Reading a minibinder interface on ATP synthase subunit delta, mutation by mutation

The target is ATP synthase subunit delta from an Acidobacteriota bacterium, and the chemical problem is that its binding site is two surfaces in one. One part is greasy, built from helix residues such as Leu38, Leu62, Ile66 and Leu70. Around it lie polar and charged groups: Glu37, His41, Glu44, Arg47 and Glu61. A binder has to bury oil against the first without leaving the second unsatisfied. The 64-residue minibinder here tries this with three helices and a C-terminal loop. Everything below, structures and outcomes alike, comes from computation, and nothing has been measured at the bench.

Target sequence: MSRRVARPYAVALFEVTQREGVPALREIEGHLAAVSELFRHAPELLRVFEVPSVAPAAKRELVNTIAGTLSLRPEAQRMLIALEHHIRMRYLDEVVAFFRELVDRKEGIVRGRVEVPSRPDGEQVAALERALAVALGVRIELDVKVREELLAGFIVRVGSRVFDGSLLAQVRRFAASAAGE
Starting binder: MRRSRAELEREHRRDFEILARYFERRGRPAFARIARRALEILLRHGLLRRTAEALGFDAADYLA

The two are predicted to dock like this:
Amino acid sequence: MSRRVARPYAVALFEVTQREGVPALREIEGHLAAVSELFRHAPELLRVFEVPSVAPAAKRELVNTIAGTLSLRPEAQRMLIALEHHIRMRYLDEVVAFFRELVDRKEGIVRGRVEVPSRPDGEQVAALERALAVALGVRIELDVKVREELLAGFIVRVGSRVFDGSLLAQVRRFAASAAGE
Amino acid sequence: MRRSRAELEREHRRDFEILARYFERRGRPAFARIARRALEILLRHGLLRRTAEALGFDAADYLA
Repeated sequence: MSRRVARPYAVALFEVTQREGVPALREIEGHLAAVSELFRHAPELLRVFEVPSVAPAAKRELVNTIAGTLSLRPEAQRMLIALEHHIRMRYLDEVVAFFRELVDRKEGIVRGRVEVPSRPDGEQVAALERALAVALGVRIELDVKVREELLAGFIVRVGSRVFDGSLLAQVRRFAASAAGE
Repeated sequence: MRRSRAELEREHRRDFEILARYFERRGRPAFARIARRALEILLRHGLLRRTAEALGFDAADYLA
């Protein structure tokens, strides 16, 4: 349900902005993600856009206030206005997720997840990203998810592929071999 | 049993100020400004009892 509603908004935003280049697209993504973060921490503010007894002028003024206070790019502000107008602000999180996916594809990035029992430092994550990029031939960005219930060291998920500790040793060995020939 | 308009406005001013301080404590001053401005927008457009109830503000979520 929600994927069907959010995807057209993300596609439309991407189509009208993609010529701006990846840095601009990431800025737009970050602006919308900030508004999504605001609503996650203050769902009452999101609810303003869903309550019929709130005047449309008040909803629009709130959108403009958010955009001005956060210094949103015009493209991000126009997206919020469209969502407000169609009473679809609740789908903002998914719009951001789809938009990020489209920008990732334009940039050639594959996102993965590393599940660990305790929080790693950034250099550990970056080293793993580099090893996977060599092994898989694409740029990799890993999201960290802490799972205290893990018995084994860690699990990496990239697309449908899953790597445990021993599989990652094999990936590193393969990547080192490929880089040397 | 029924709260007056003045009581509802007073409660919402308190609740939105709690929300703003929550954002300040988390290093998000722009979000705090938005919370305060959102209250003023709602009050200027006439905060109805139905609106106040539908927003479902729970201050406990922001006091920790």

Each round applies its mutations to the reference, meaning the best design so far.

1. Round 1 puts glutamate in place of Ile34 and methionine in place of Tyr62. Predicted affinity is much lower, so the reference stays. In the reference, Ile34 on helix 2 sits against the target's Leu38, Ile66, Thr69 and Leu70, while Tyr62 in the C-terminal loop hydrogen-bonds to Glu44 and to the backbone of His41. The model finds no reliable placement for the variant, so its contacts can't be read. A negative charge facing that greasy patch is a plausible contributor.

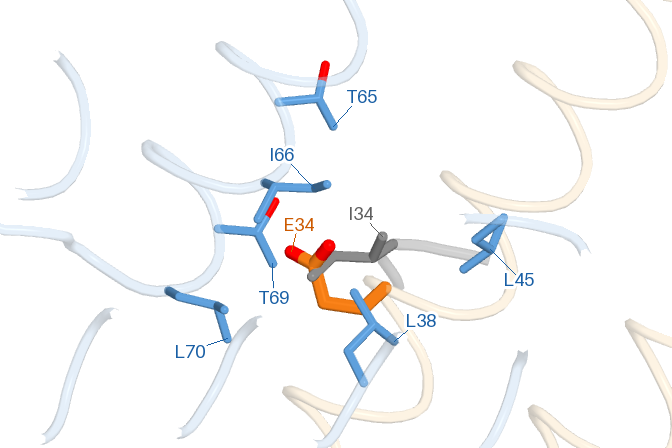
Glutamate in place of the binder's Ile34 (old side chain gray, new one orange), laid onto the earlier pose, with target residues Leu38, Ile66, Thr69 and Leu70 among those in blue. Only one of the repeated predictions is pictured each time, with dashes for its possible hydrogen bonds; the text goes by what most predictions agree on, which may be fewer bonds.

2. Round 2 has threonine in place of Ile34 and tryptophan in place of Leu55. The pair is computed to be unfavorable, and the reference is kept. Thr34 still touches the target's Leu38 and Ile66 and hydrogen-bonds to Thr69, but loses Leu70. Trp55, in the loop after helix 3, leaves Arg47 and Val48 for Ala42, Pro43 and Glu44, and the whole pose shifts. Threonine's smaller, more polar side chain probably fills the greasy patch less well, though the round can't separate the two mutations.

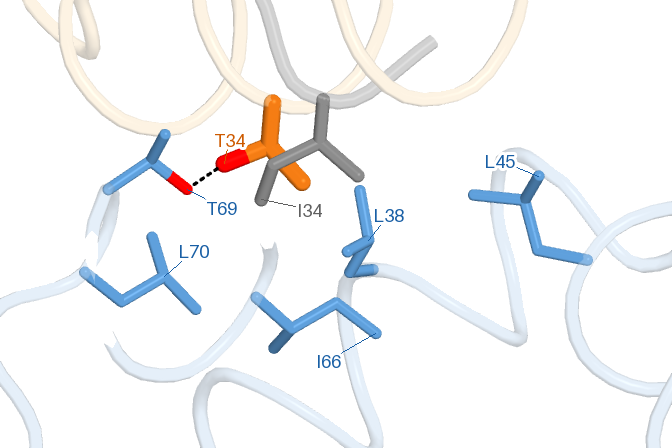
Threonine in place of the binder's Ile34, near target residues Leu38, Ile66, Thr69 and Leu70.

3. Round 3 combines tyrosine in place of Phe31, glutamate in place of Leu43 and alanine in place of Thr51. Predicted affinity is lower; the reference doesn't change. Tyr31, on helix 2, keeps Phe31's packing on the target's Glu37, Leu38 and Leu70 and adds hydrogen bonds to Glu37 and the backbone of Ala34. Residue 43 has no steady contact either way. Ala51, on helix 3, gives up a hydrogen bond to Ser53. The contacts don't settle which change costs most.

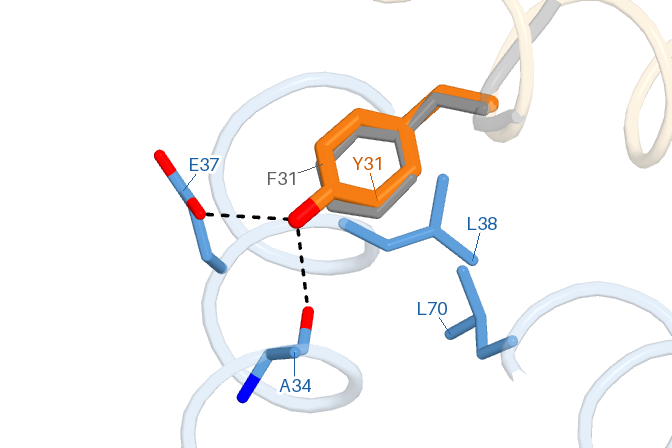
Tyrosine in place of the binder's Phe31, near target residues Ala34, Glu37, Leu38 and Leu70.

4. In round 4, histidine stands in place of Thr51 and arginine in place of Asp58. Predicted affinity is essentially unchanged, so the reference stays. His51 loses the hydrogen bond to the target's Ser53 and only grazes Ser53 and Val54, while nearby Leu47 of the binder now packs on Val54. Residue 58, in the loop, just skims Glu44 before and after. That new packing may offset the lost hydrogen bond.

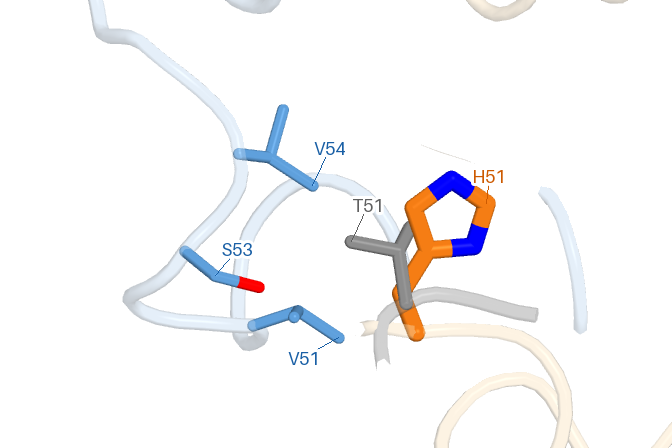
Histidine in place of the binder's Thr51, near target residues Val51, Ser53 and Val54.

5. Round 5 brings glutamate in place of Arg28 and arginine in place of Ala30. Again the prediction is a near tie, and the reference remains. Arg28, in the loop between helices 1 and 2, makes a salt bridge with the target's Glu37; Glu28 cannot, since like charges repel. Meanwhile Arg30 packs on Leu70, and the binder's Arg26 gains a hydrogen bond to His41. These gains may compensate for the lost salt bridge.

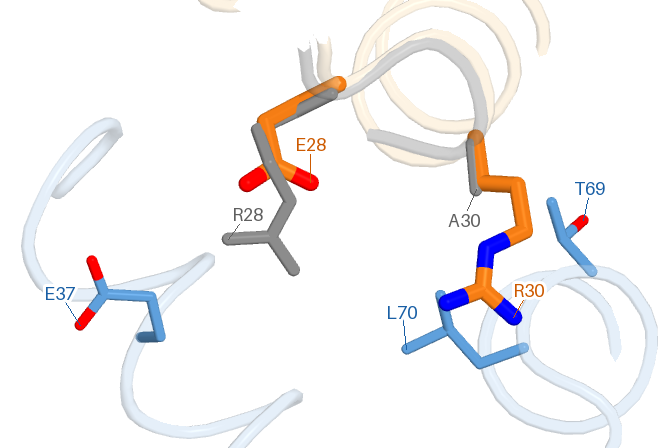
Arginine in place of Ala30 and glutamate in place of Arg28 on the binder, near target residues Glu37, Thr69 and Leu70.

6. Round 6 is valine in place of Leu48 and phenylalanine in place of Tyr62. Predicted affinity drops a long way, and the reference holds. Phe62 still packs on the target's Glu44 but has no hydroxyl, so the hydrogen bonds to Glu44 and the His41 backbone are gone. Residue 48, on helix 3, had only a slight touch on Ser53, and Thr51 loses its hydrogen bond there. Losing polar partners at 62 likely matters, but Leu48 changed too.

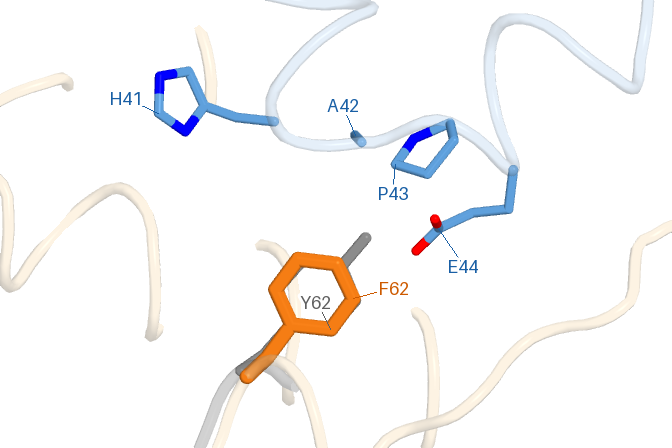
Phenylalanine in place of the binder's Tyr62, near target residues His41, Ala42, Pro43 and Glu44.

7. Round 7 tests tyrosine in place of Phe31, asparagine in place of Glu53 and arginine in place of Asp61. This set is computed to be favorable and becomes the new reference. Tyr31 keeps the ring packing and again gains hydrogen bonds to the target's Glu37 and the backbone of Ala34. Arg61, in the C-terminal loop, packs on Pro43 and forms a salt bridge with Glu44, where Asp61 had no steady contact. Residue 53 has none in either form. Swapping a negative charge for a positive one beside Glu44 probably helps, but the three arrived together.

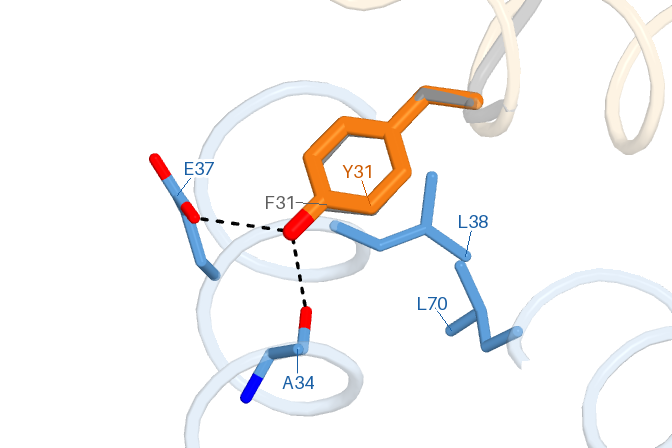
Tyrosine in place of the binder's Phe31, near target residues Ala34, Glu37, Leu38 and Leu70.

8. Round 8 places valine at Leu19, proline at Arg44 and phenylalanine at Tyr62. Predicted affinity is far lower; the round 7 design stays the reference. Val19, on helix 1, loses the target's Leu45 and barely reaches Ala42. Pro44 abandons the salt bridge with Glu61, although the binder's Arg37 picks one up. Phe62 packs more widely, on His41, Ala42 and Glu44, but lacks the hydrogen bond to Glu44. Proline also tends to disrupt a helix, which may add to the damage.

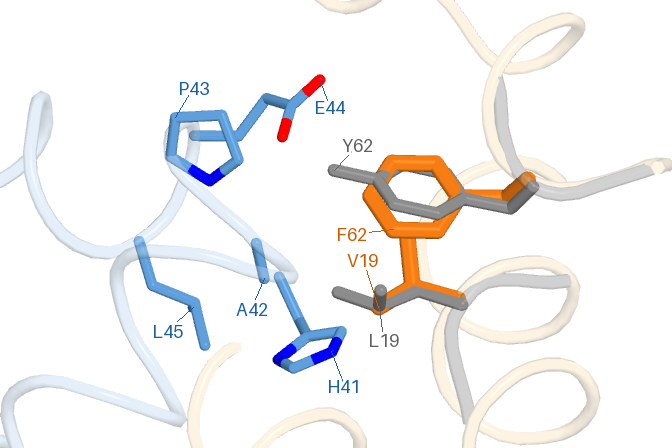
Phenylalanine in place of Tyr62 and valine in place of Leu19 on the binder, near target residues His41, Ala42, Pro43, Glu44 and Leu45.

9. Round 9 offers arginine in place of Ala30, valine in place of Leu42 and leucine in place of Arg61. The combination is computed to be unfavorable, so nothing carries forward. Arg30 packs on the target's Thr69 and Leu70. Against that, Val42 on helix 2 no longer reaches Val48 or Val54, and Leu61 loses both Pro43 and the salt bridge with Glu44. An uncharged side chain can't pair with Glu44, a likely part of the cost.

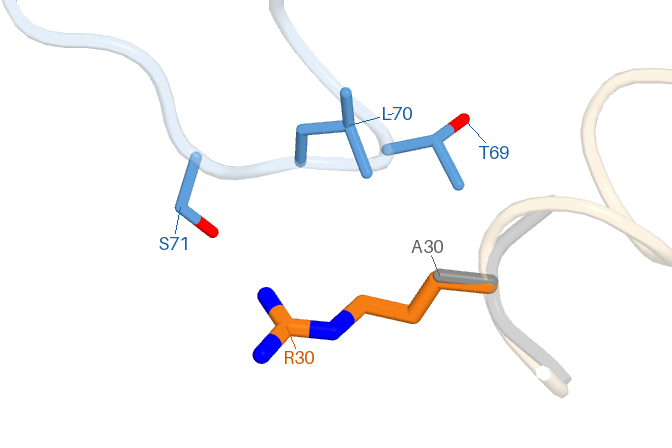
Arginine in place of the binder's Ala30, near target residues Thr69, Leu70 and Ser71.

10. Round 10 introduces phenylalanine in place of Ala30 and glutamine in place of Tyr62. Predicted affinity is much lower, and the reference stands. Phe30 packs on the target's Thr69, but Gln62 has no steady contact at all, so both the packing and the hydrogen bond on Glu44 vanish. Glutamine is polar but has no aromatic ring, which may be why it can't stand in for tyrosine. Arg37 also loses its hydrogen bond to Thr69.

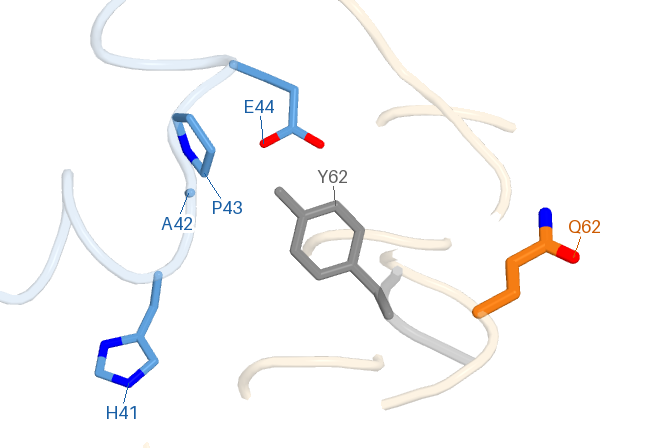
Glutamine in place of the binder's Tyr62, near target residues His41, Ala42, Pro43 and Glu44.

11. Round 11 swaps in lysine for Arg28 and aspartate for Ala54. Predicted affinity barely moves, and the reference is retained. Lys28 preserves the salt bridge with the target's Glu37, as expected from its matching charge. Asp54, in the loop after helix 3, still packs on Val51. Arg61's salt bridge with Glu44 disappears from this model without a visible penalty, which the contacts don't explain.

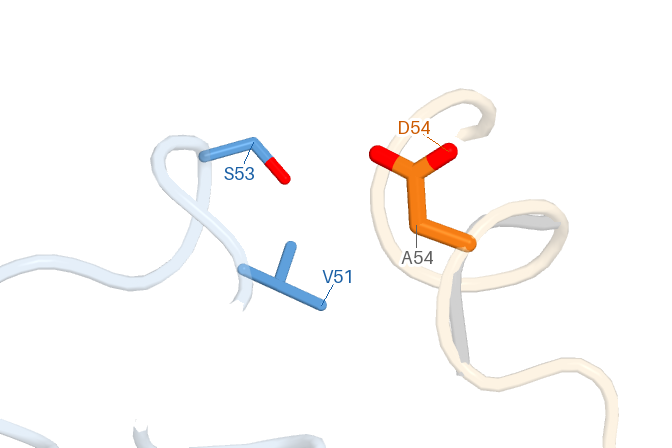
Aspartate in place of the binder's Ala54, near target residues Val51 and Ser53.

12. Round 12 pairs tyrosine in place of Arg28 with methionine in place of Ile34. Predicted affinity is far lower, leaving the reference as it was. Tyr28 exchanges the salt bridge for a hydrogen bond to the target's Glu37 and packs on His41. Met34 holds Ile66 and Thr69 and adds Thr65, but loses Leu38 and Leu70. Methionine is greasy too, so the different shape may be what fits poorly, if position 34 is the cause.

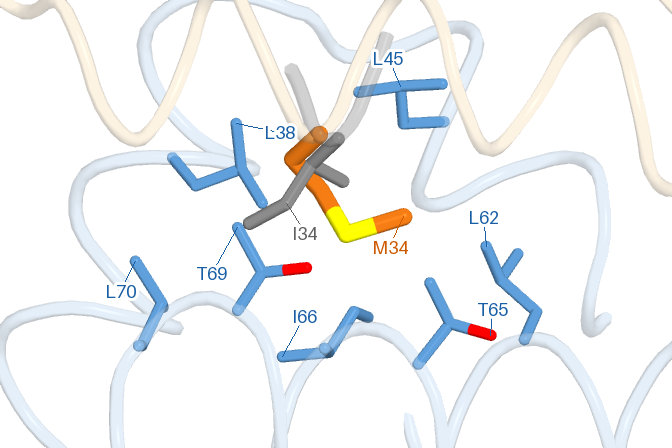
Methionine in place of the binder's Ile34, with target residues Leu38, Thr65, Ile66, Thr69 and Leu70 among those drawn.

13. Round 13 sets tyrosine in place of Arg44 and valine in place of Leu55. It is computed to be strongly unfavorable, and the reference is unchanged. Val55 keeps its packing on the target's Arg47 and Val48, keeps its backbone's hydrogen bond to Arg47, and even adds Glu44. Tyr44, on helix 2, has no steady contact, so the salt bridge with Glu61 is lost. Losing that positive charge is the likelier problem, but Leu42 also comes away from Val48 and Val54.

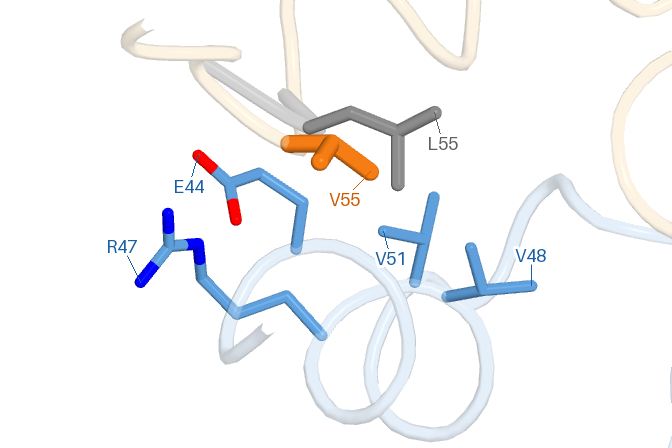
Valine in place of the binder's Leu55, near target residues Glu44, Arg47, Val48 and Val51.

14. Round 14 carries leucine in place of Phe16, glutamate in place of Ile41 and phenylalanine in place of Leu42. Predicted affinity falls sharply; the reference remains. Ile41, on helix 2, packs on the target's Ala58, Glu61 and Leu62, and its neighbor Leu42 on Val48 and Val54. No trustworthy pose emerges for the variant. Glu41 would bring a negative charge toward Glu61, a plausible source of trouble, though three residues changed.

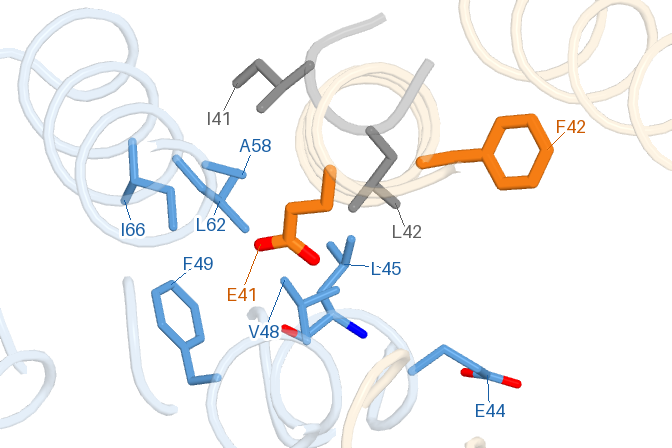
Glutamate in place of Ile41 and phenylalanine in place of Leu42 on the binder, laid onto the earlier pose, with target residues Val48, Ala58 and Leu62 among those drawn.

15. Round 15 returns phenylalanine in place of Tyr31 and adds leucine in place of Ala38. Predicted affinity is lower, so the reference keeps Tyr31 and Ala38. Phe31 packs as before but loses the hydrogen bonds to the target's Glu37 and Ala34 backbone. Leu38 of the binder gains packing on Leu45, Val48 and Leu62, while Leu42 loses Val48 and Val54. The bulkier residue 38 may simply be displacing its neighbor.

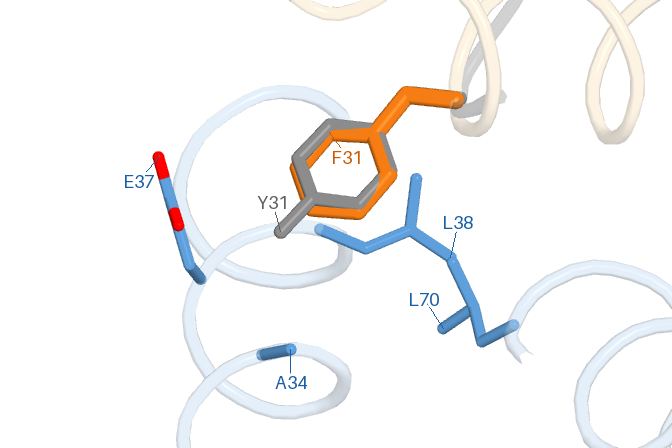
Phenylalanine in place of the binder's Tyr31, near target residues Ala34, Glu37, Leu38 and Leu70.

16. Round 16 presents isoleucine in place of Leu19 and tyrosine in place of Arg50. Predicted affinity is higher, and this design becomes the reference. Ile19 moves from the target's Ala42 and Leu45 to Glu44. Tyr50, on helix 3, packs on Ser53 as Arg50 did. Leu47 and Leu55 gain contacts with Val54 and Glu44, while Leu42 loses its packing and Thr51 its hydrogen bond. Arg61 now sits near Arg47, a like charge. With gains and losses so mixed, the contacts don't explain the improvement.

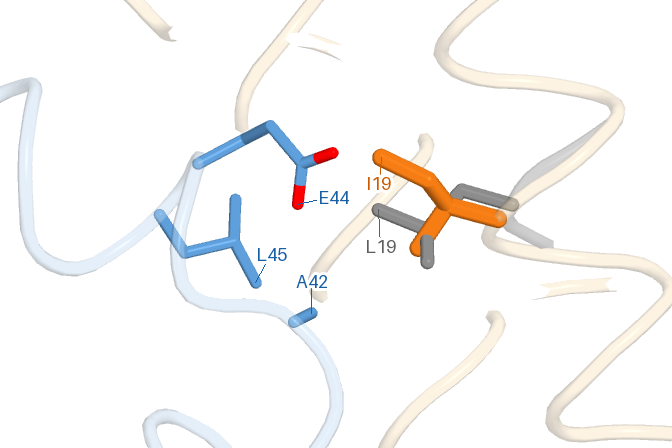
Isoleucine in place of the binder's Leu19, near target residues Ala42, Glu44 and Leu45.

17. Round 17 has phenylalanine in place of Tyr31 and aspartate in place of Arg61. The pair is computed to be unfavorable, and the reference is kept. Phe31 once more loses the hydrogen bonds to the target's Glu37 and Ala34 backbone. Asp61 drops its packing on Pro43, though it also ends the crowding of like charges near Arg47. Lost polar contacts at 31 probably contribute, but the round doesn't isolate them.

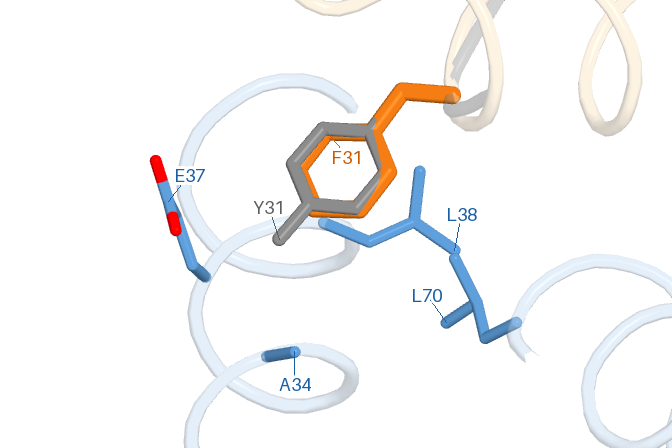
Phenylalanine in place of the binder's Tyr31, near target residues Ala34, Glu37, Leu38 and Leu70.

18. Round 18 makes three mutations: threonine in place of Ile19, phenylalanine in place of Tyr22 and serine in place of Leu55. Predicted affinity is much lower, and the reference stays. Thr19 gains a hydrogen bond to the target's Glu44. Phe22, on helix 1, keeps packing on His41 but loses its hydrogen bond. Ser55 has no steady contact, giving up Glu44, Arg47 and Val48. Serine is small and polar, so it likely can't replace leucine's greasy bulk.

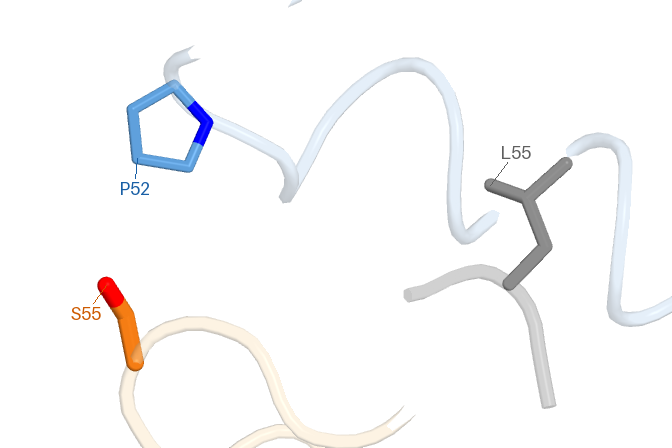
Serine in place of the binder's Leu55, with the old binder laid onto the new pose and target residue Pro52 drawn.

The best design is therefore the one from round 16, with predicted affinity higher than the start. It differs by Ile19, Tyr31, Tyr50, Asn53 and Arg61.

Final binder: MRRSRAELEREHRRDFEIIARYFERRGRPAYARIARRALEILLRHGLLRYTANALGFDAARYLA

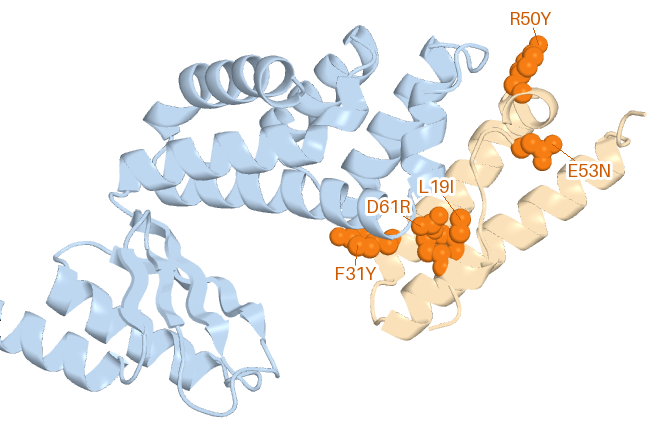
The whole final complex, target pale blue and binder pale orange, with side chains that differ from the start as orange spheres.

What does this target want from a binder? The predictions favor a greasy core on helix 2. Ile34 faces the target's Leu38, Ile66, Thr69 and Leu70, and glutamate, threonine and methionine there all came in losing rounds. Ile41 covers Ala58 and Leu62, and its one replacement, glutamate, also fared badly in company. At 55, tryptophan, valine and serine all appeared in losing rounds, so leucine looks the safest choice.

Around that core, the predictions favor aromatic residues that also hydrogen-bond. Tyr62 is the most consistent case: methionine, phenylalanine and glutamine all came with large losses, though never alone. Tyr31 is in the best design, and both returns to phenylalanine were unfavorable, although tyrosine's first appearance was in a losing round too. Positive charge suits Arg44, opposite the target's Glu61; proline and tyrosine there both came with large losses. Arg61 arrived in a winning round, and leucine and aspartate in losing ones, but its own contacts vary.

Other positions look more forgiving. Residue 28 accepts glutamate or lysine with little predicted change, and the hydrogen bond from Thr51 appears dispensable. The things to avoid are negative charge against the greasy patch, small or polar side chains at 55, and loss of the tyrosine at 62. Since every round changed at least two residues, single mutations would be the best way to test each of these lessons.